Q: What surface of the target does the binder cover? The target is an ABM domain-containing protein from Pseudomonadota, and the binder is a nanobody, each numbered sequentially along its chain.

Target: MPGKPERRAELESKLLYILDQMSKEPDFINTYLHRSLEDPDTLVLYENWACSEQHFKDHHLKASYRREYEAVLADLLKAPRTLEFLTPVRDYQKAGN

Starting nanobody: QVQLVESGGGLVQAGGSLKVSCAASGRSIRTKIMAWFRQAPGKEREFVSGIYLLGDAHYADSVKGRFTISRDNTKNTVSLQMDSLKPEDTAVYYCAAANPFLNSIRDPEEYEYWGQGTQVTVSS

Co-folded model of the target and the binder:
């Protein structure tokens, strides 16, 4: 999500509100929120959900708590956001760290 | 749903320091924009400072460099450290909270929750 520099705090705060609401959903697993090092006004999310792509599109993307966020999001961004649905292949975790 | 209670007000000499705190209950402030406003007798309530969810802080020009807002989501508190106090800083200080969908962090009409206020008096 490529944010406008002058709107960074607003975008981040609105997104954190949405992520908090999402975290209460039964199918929510986790989400990792990052700032791009090359463009710190660009936010990148890796979301993990225990549901199908179709269920996500039909229910979670249409959740009522997103309505106000979606209405203002374009004004906060310098370019359209990208959304990509992914299928897991494999993950590697360092045991015990 | 959020109840806000200010504390730490009092009497202090000009040039002194004071810290006011706002304790929240009922719900976490981690999803709220938090702000301090103040109102002197016969004046309109005015913006003092506000803080976004990740700690980005904003100040009225009259307090910039002297006041510091901070938040502690673990303790569910927001604080205002006031240094180099002046007689014109005398006011009732109010804590306020809003969802992050307000148009201006400085506009008191956009804040949904308010504390009862704490008196700060700065003597000459």
């Amino acid at each position: 999500m490529p944010g406008k520099p002058e709107r960074r705090a607003e975008l981040e705060s609105k997104l954190l509100y949405i992520l908090d609401q999402m975290s209460k959903e039964p199918d929510f697993i986790n989400t990792y929120l990052h700032r791009s090092l090359e463009d710190p006004d660009t936010l990148v999310l890796y979301e993990n959900w225990a549901c199908s792509e179709q269920h996500f599109k039909d229910h979670h993307l249409k959740a009522s708590y997103r309505r106000e966020y979606e209405a203002v999001l374009a004004d906060l961004l310098k370019a359209p956001r990208t959304l990509e649905f992914l299928t897991p292949v494999r993950d590697y975790q360092k045991a015990g760290n | 749903q959020v109840q806000l209670v200010e504390s730490g007000g009092g009497l202090v000499q000009a040039g002194g320091s004071l810290k006011v705190s706002c304790a929240a209950s009922g719900r976490s402030i981690r999803t709220k924009i938090m702000a301090w406003f103040r109102q002197a007798p016969g004046k309109e309530r005015e913006f003092v400072s506000g803080i976004y969810l990740l700690g980005d802080a904003h100040y009225a020009d009259s307090v910039k460099g002297r006041f510091t807002i901070s938040r502690d989501n673990t303790k569910n508190t927001v604080s205002l450290q006031m240094d180099s106090l002046k007689p014109e800083d005398t006011a009732v200080y109010y804590c306020a909270a809003a969802n992050p969908f307000l148009n201006s962090i400085r506009d008191p009409e956009e804040y949904e929750y308010w504390g009862q206020g704490t008196q700060v008096t700065v003597s000459s």

A: Mostly one helix, from target A9 to D20, plus E68 and Y69 on another. The binder's CDR2 covers the A9 to L16 stretch, CDR3 sits around K14 and Y17, and CDR1 reaches D20. All the structures here, and every gain or loss in binding, are computed estimates rather than measurements.

Q: Binder D56, in CDR2, rests against target A9. Does binding rise after D56I?

A: No, it is predicted to fall sharply from the starting design, and the variant has no reliable placement on the target. Isoleucine might seem a natural partner for alanine, but the loop may need a small polar residue here.

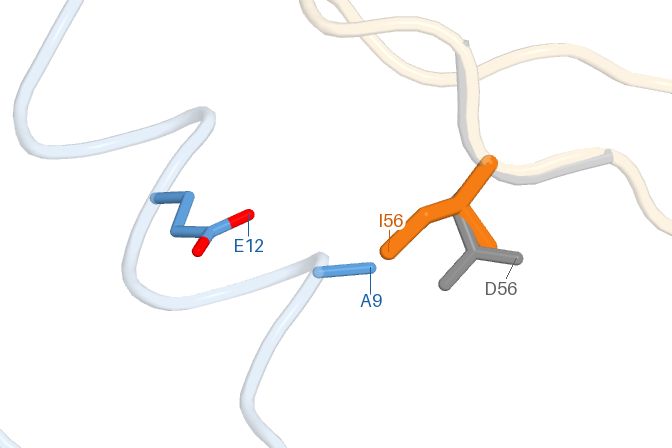
D56I near target A9 and E12, overlaid on the earlier pose, with the old side chain gray, the new one orange and target residues blue. The close-ups each come from a single predicted structure, whose polar contacts are dashed; the text follows the consensus of the predictions, so the two can differ.

Q: Binder L53, also in CDR2, lies against target S13 and L16 and makes a backbone hydrogen bond to S13. How does L53I rate?

A: Very harmful, most likely. No dependable pose emerges. Isoleucine has leucine's size but branches next to the backbone, which could disturb both the fit and the hydrogen bond.

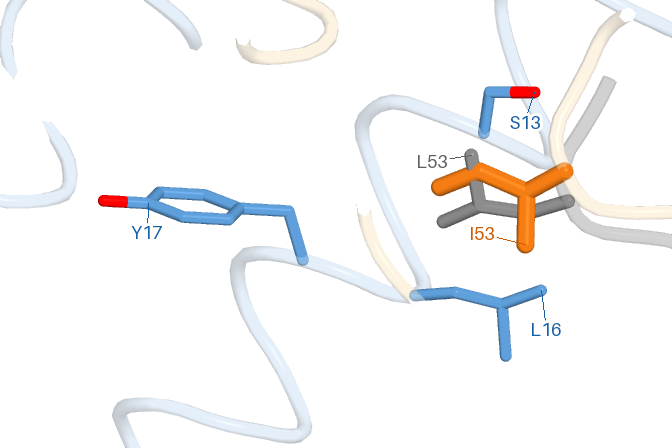
L53I with target S13, L16 and Y17.

Q: In CDR3, binder F101 touches target K14, Y17, E68 and Y69. Is F101M predicted to bind more strongly?

A: Yes, it appears to, and it becomes the running best. Methionine keeps those partners and reaches I18, perhaps because a flexible chain fits between the helices better than a rigid ring.

Its neighbours adjust too. Binder N99 meets Y17, L102 gains a backbone hydrogen bond to K14, and D56 comes near the like-charged E12. Binder T31 leaves Y17, and P100 stops nestling against K14.

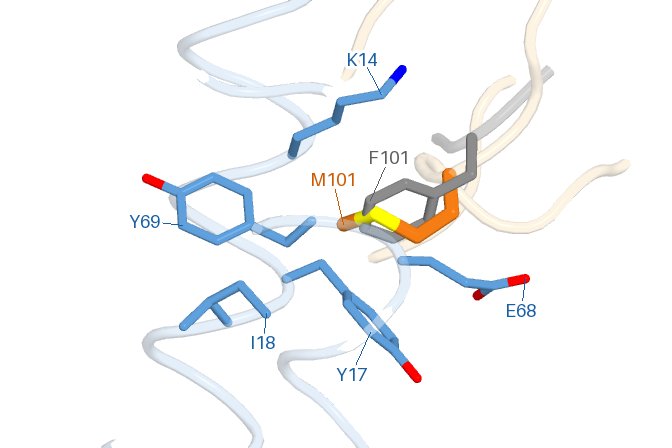
F101M among target K14, Y17, I18, E68 and Y69.

Q: Binder P100 sits against target S13 and Y17, with a backbone hydrogen bond to K14. Is binding preserved with P100R?

A: No, predicted binding is greatly reduced, with no trustworthy pose. Proline probably shapes CDR3 while fitting closely to the helix, which a long, flexible arginine would struggle to do.

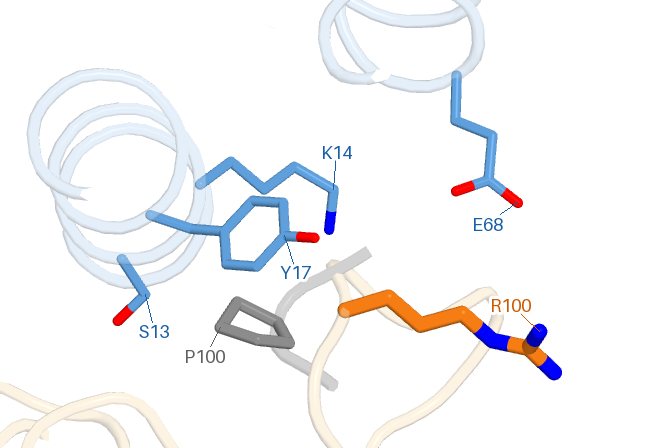
P100R overlaid on the earlier pose, with target S13, K14, Y17 and E68.

Q: Binder Y52, in CDR2, covers target A9 and E10. Does binding rise after Y52W?

A: Yes, it is predicted to rise, and this variant takes over as the running best. Tryptophan holds both contacts and extends to S13. Small residues such as A9 and S13 plausibly leave room for a broad ring to lie along the helix.

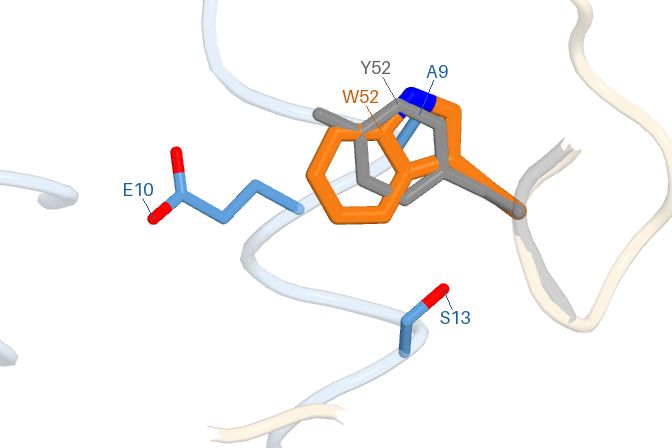
Y52W beside target A9, E10 and S13.

Q: Binder T31, in CDR1, touches target D20, while H58, in CDR2, has no lasting target contact. How do T31L and H58D rate together?

A: Beneficial, most likely, so both join F101M and Y52W in the running best. L31 still touches D20, and D58 remains out of steady contact. Binder R30 loses its salt bridge to D20, and N99 loses a hydrogen bond to Y17. These contacts don't explain the gain, and neither change can be credited alone.

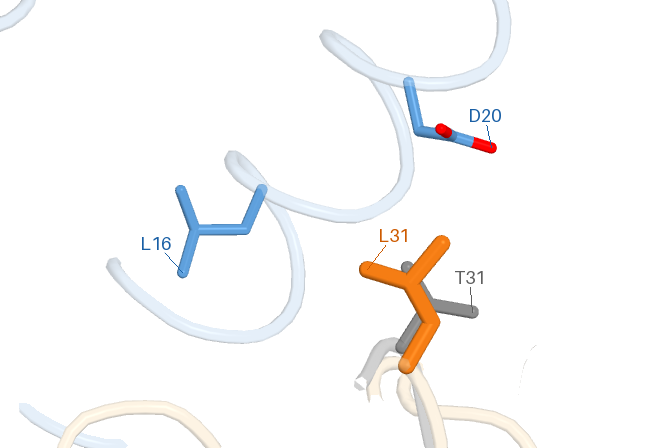
T31L with target L16 and D20.

Q: Binder I33, in CDR1, only grazes target S13, and W52 spans A9, E10 and S13. Is a variant with I33S and W52R predicted to bind more strongly?

A: No, it appears far weaker than the running best, and its position is uncertain. Losing the broad ring is a plausible cause, but shrinking I33 could also remove support for the loops.

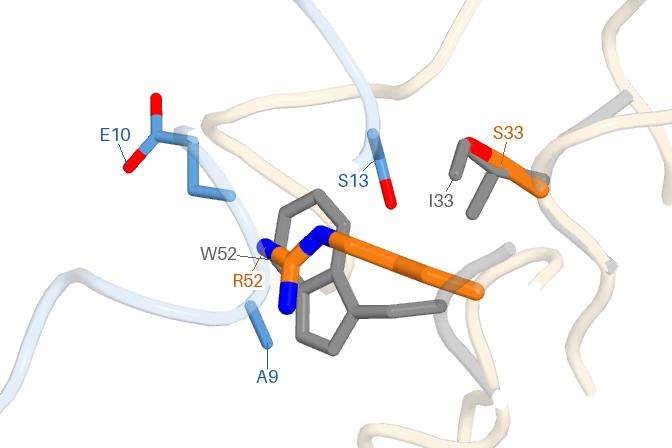
W52R and I33S overlaid on the earlier pose, with target A9, E10 and S13.

Q: Is binding preserved if W52M alone replaces that ring over target A9, E10 and S13?

A: No, it is expected to drop steeply. Methionine keeps A9 and E10 but loses S13. The binder's R30 salt bridge to D20 and N99 hydrogen bond to Y17 return without rescuing it. Since tyrosine also misses S13 yet serves in the earlier designs, a flat aromatic face probably matters in itself.

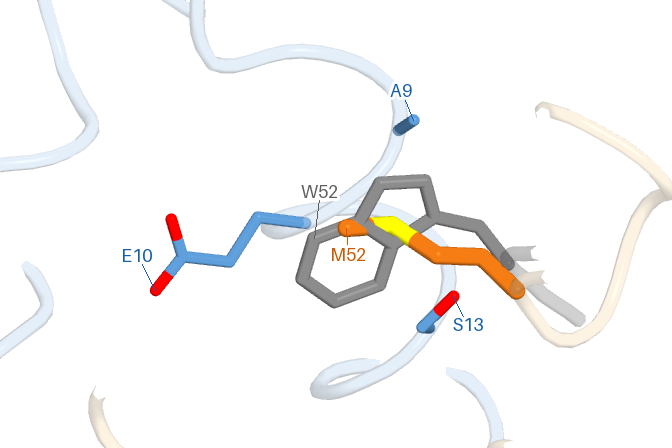
W52M beside target A9, E10 and S13.

Q: In the running best, binder M101 contacts target K14, Y17, E68 and Y69. Does binding rise after M101I?

A: No, the prediction is a large fall, with no convincing placement. Being hydrophobic seems insufficient: the shorter, branched isoleucine may lack the reach of methionine or phenylalanine.

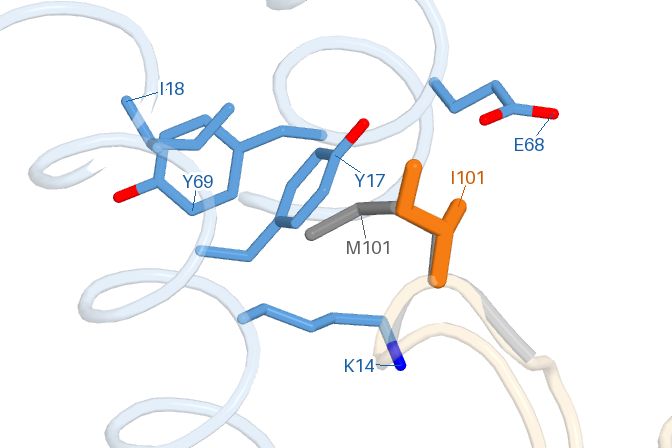
M101I overlaid on the earlier pose, with target K14, Y17, I18, E68 and Y69.

Q: How does M101N rate, in that same spot among target K14, Y17, E68 and Y69?

A: Strongly harmful, most likely. Asparagine stays against Y17 and forms a hydrogen bond to E68, but gives up K14 and Y69. The polar link apparently cannot replace the burial of a longer nonpolar side chain.

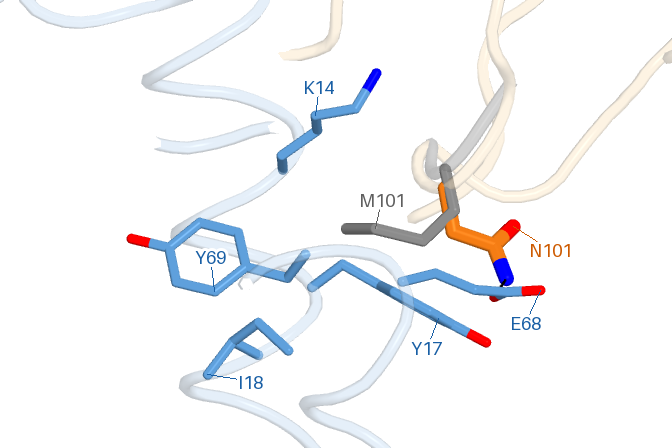
M101N among target K14, Y17, I18, E68 and Y69.

Q: Binder L53 touches target S13 and L16, and P100 touches S13 and Y17, with backbone hydrogen bonds to S13 and K14 respectively. Is a variant with L53N and P100Y predicted to bind more strongly?

A: No, it appears to bind much more weakly, and no pose is credible. One change puts a polar group by L16, and the other swaps a compact ring for a bulky one. Either could be responsible.

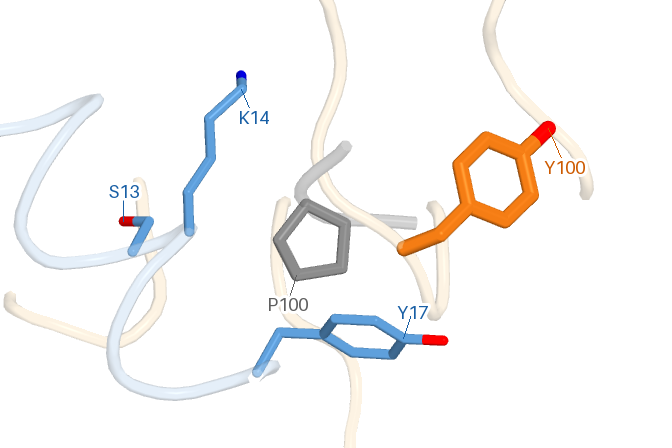
P100Y overlaid on the earlier pose, with target S13, K14 and Y17.

Q: Is binding preserved with P100D, where the binder's proline meets target S13, K14 and Y17?

A: No, it is predicted to be heavily reduced, and the complex is left unresolved. Aspartate could in principle pair with K14, but both charges now fare badly here, pointing to proline's shape as the likely need.

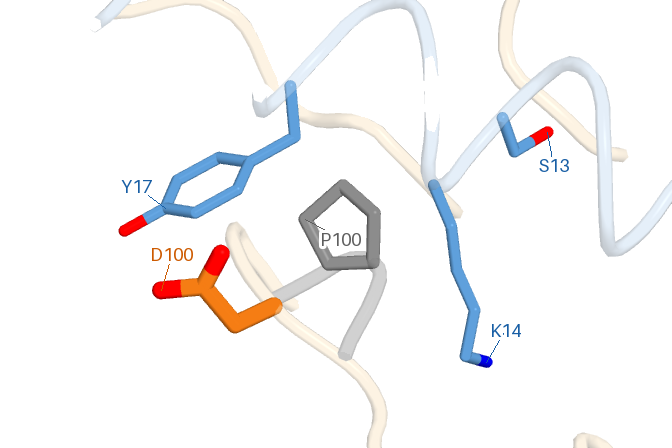
P100D overlaid on the earlier pose, with target S13, K14 and Y17.

Q: Binder L54, in CDR2, leans on target E12 and L16. Does binding rise after L54F?

A: No, it is predicted to fall. Phenylalanine keeps both partners, but binder P100 loses contact with S13. The larger ring may nudge the binder out of its closest fit.

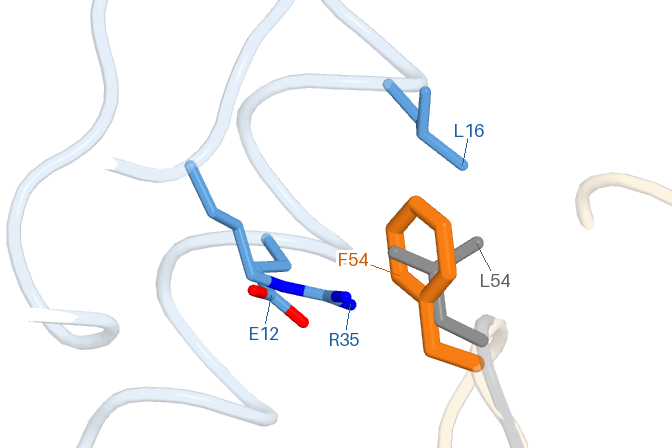
L54F with target E12, L16 and R35.

Q: In the running best, binder P100 nestles against target S13 and Y17, and its backbone bonds to K14. How does P100W rate?

A: Severely harmful, most likely, and the binder finds no settled position. Tryptophan could in principle stack on Y17, but it is probably too bulky here and, like the other replacements, lacks proline's hold on the loop's shape.

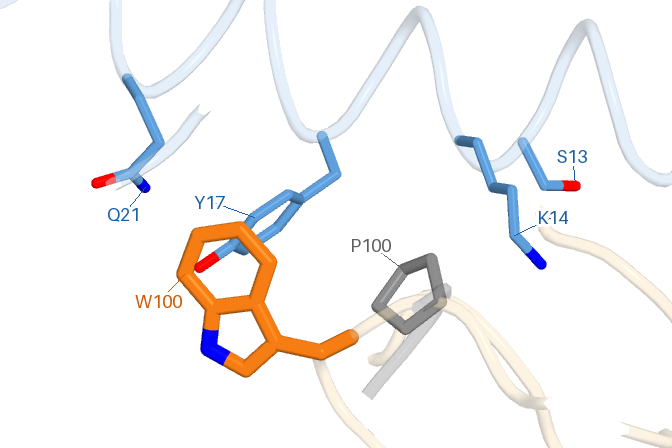
P100W overlaid on the earlier pose, with target S13, K14, Y17 and Q21.

Q: Binder L54 lies against target E12 and L16. Is L54N predicted to bind more strongly?

A: No, it appears to bind far more weakly. Asparagine touches A9 and E12 but lets go of L16, and binder D56 no longer sits near E12. Easing that charge proximity doesn't compensate, which suggests that nonpolar cover for L16 matters more.

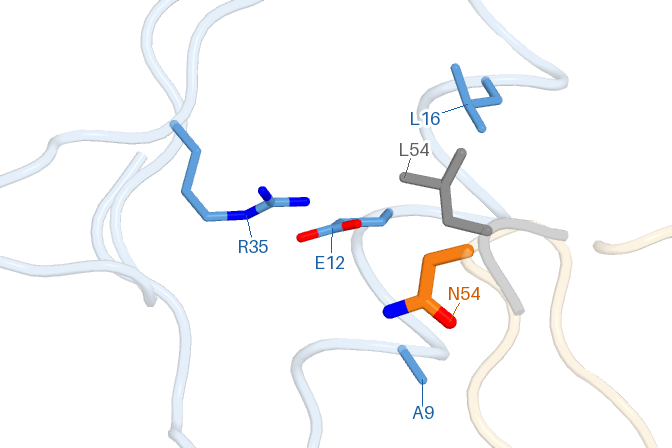
L54N with target A9, E12, L16 and R35.

Q: Binder W52 lies across target A9, E10 and S13, and L102, in CDR3, makes a backbone hydrogen bond to K14. Is binding preserved with W52H and L102Q?

A: No, a severe loss is predicted, without a reliable pose. Histidine offers a smaller, more polar ring, and glutamine might unsettle CDR3, but their effects can't be separated.

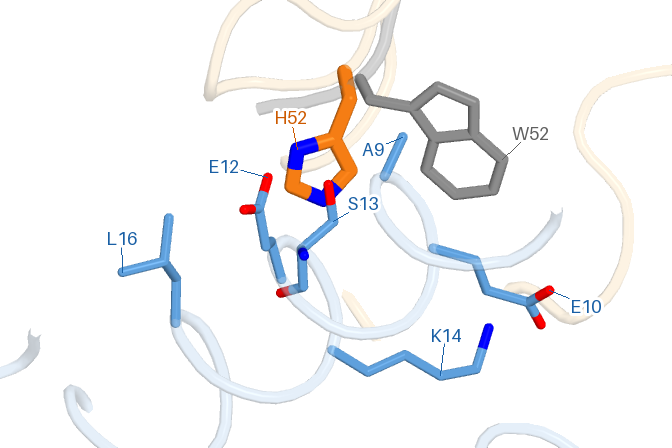
W52H overlaid on the earlier pose, with target A9, E10, E12, S13, K14 and L16.

Q: Binder L53 fits against target S13 and L16, with its backbone bonded to S13. Does binding rise after L53Y?

A: No, it is expected to fall a long way, and the binder's placement becomes doubtful. Tyrosine is probably too large. Taken with isoleucine, this suggests a site sensitive to both size and branching.

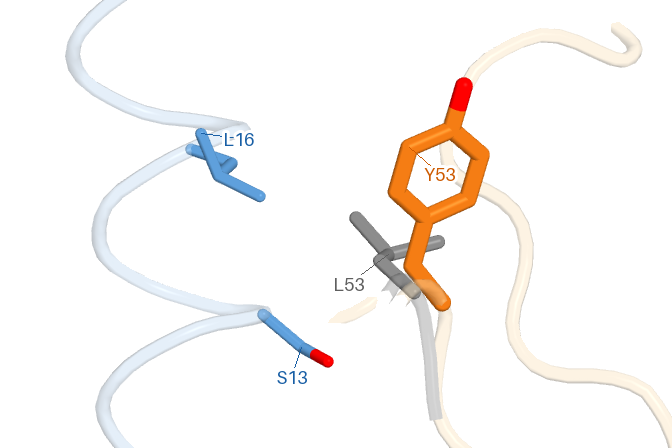
L53Y with target S13 and L16.

Q: Binder N99, in CDR3, rests on target Y17. How does N99L rate?

A: Markedly harmful, most likely, with no firm pose. Leucine is similar in size, so the asparagine's polar amide may help hold the loop in shape, though the contacts don't establish that.

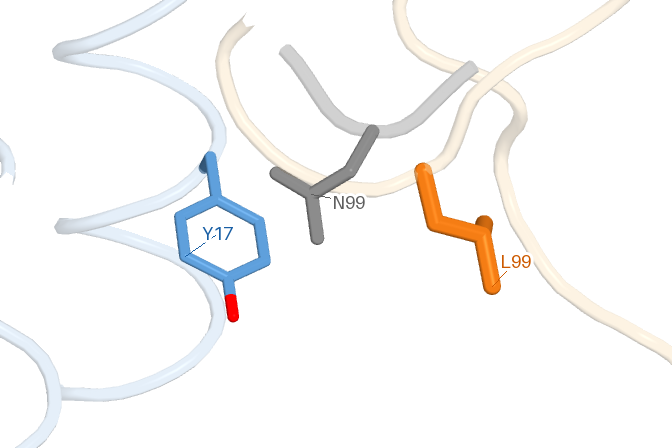
N99L overlaid on the earlier pose, with target Y17.

Q: Binder L102 meets target K14 through a backbone hydrogen bond. Is L102F predicted to bind more strongly?

A: No, it appears far weaker. The pose shifts, with F102 landing on target D91 and binder M101 losing E68. Even where the contact runs through the backbone, a bulkier side chain seems able to upset the arrangement.

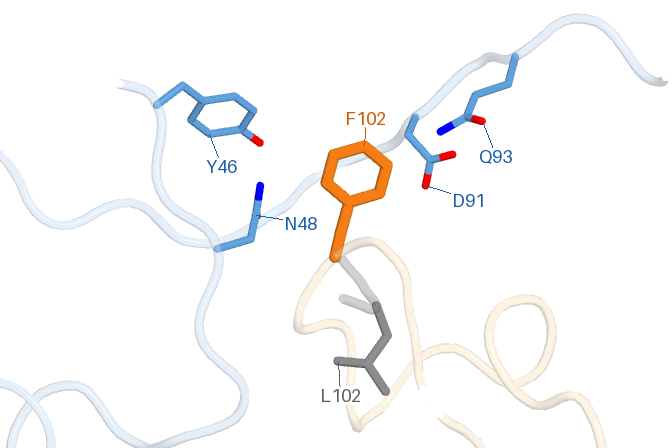
L102F with target Y46, N48, D91 and Q93, with the old binder overlaid on the new pose.

Q: Which design is best overall?

A: The one carrying T31L, Y52W, H58D and F101M. It is predicted to bind far better than the start, with a confidently modelled interface.

Final nanobody: QVQLVESGGGLVQAGGSLKVSCAASGRSIRLKIMAWFRQAPGKEREFVSGIWLLGDADYADSVKGRFTISRDNTKNTVSLQMDSLKPEDTAVYYCAAANPMLNSIRDPEEYEYWGQGTQVTVSS

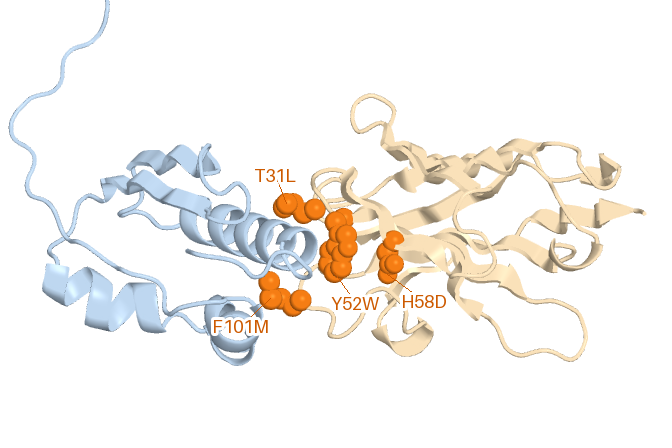
The final complex, with the target pale blue, the binder pale orange and the side chains that differ from the start as orange spheres.

Q: What does this target want from a binder?

A: The predictions favor close, largely nonpolar contact along its helix. In CDR2, that means a broad aromatic at 52 over target A9, E10 and S13, with leucines at 53 and 54 covering L16. In CDR3, it means proline at 100 against S13 and Y17, and a long, flexible, nonpolar residue at 101 among K14, Y17, E68 and Y69. They also favor keeping binder D56, N99 and L102, while L31 and D58 are supported only as a pair.

They disfavor extra bulk at 53, 54, 100 and 102, branching next to the backbone at 53, 56 and 101, charge at 100, and short polar residues at 54 and 101.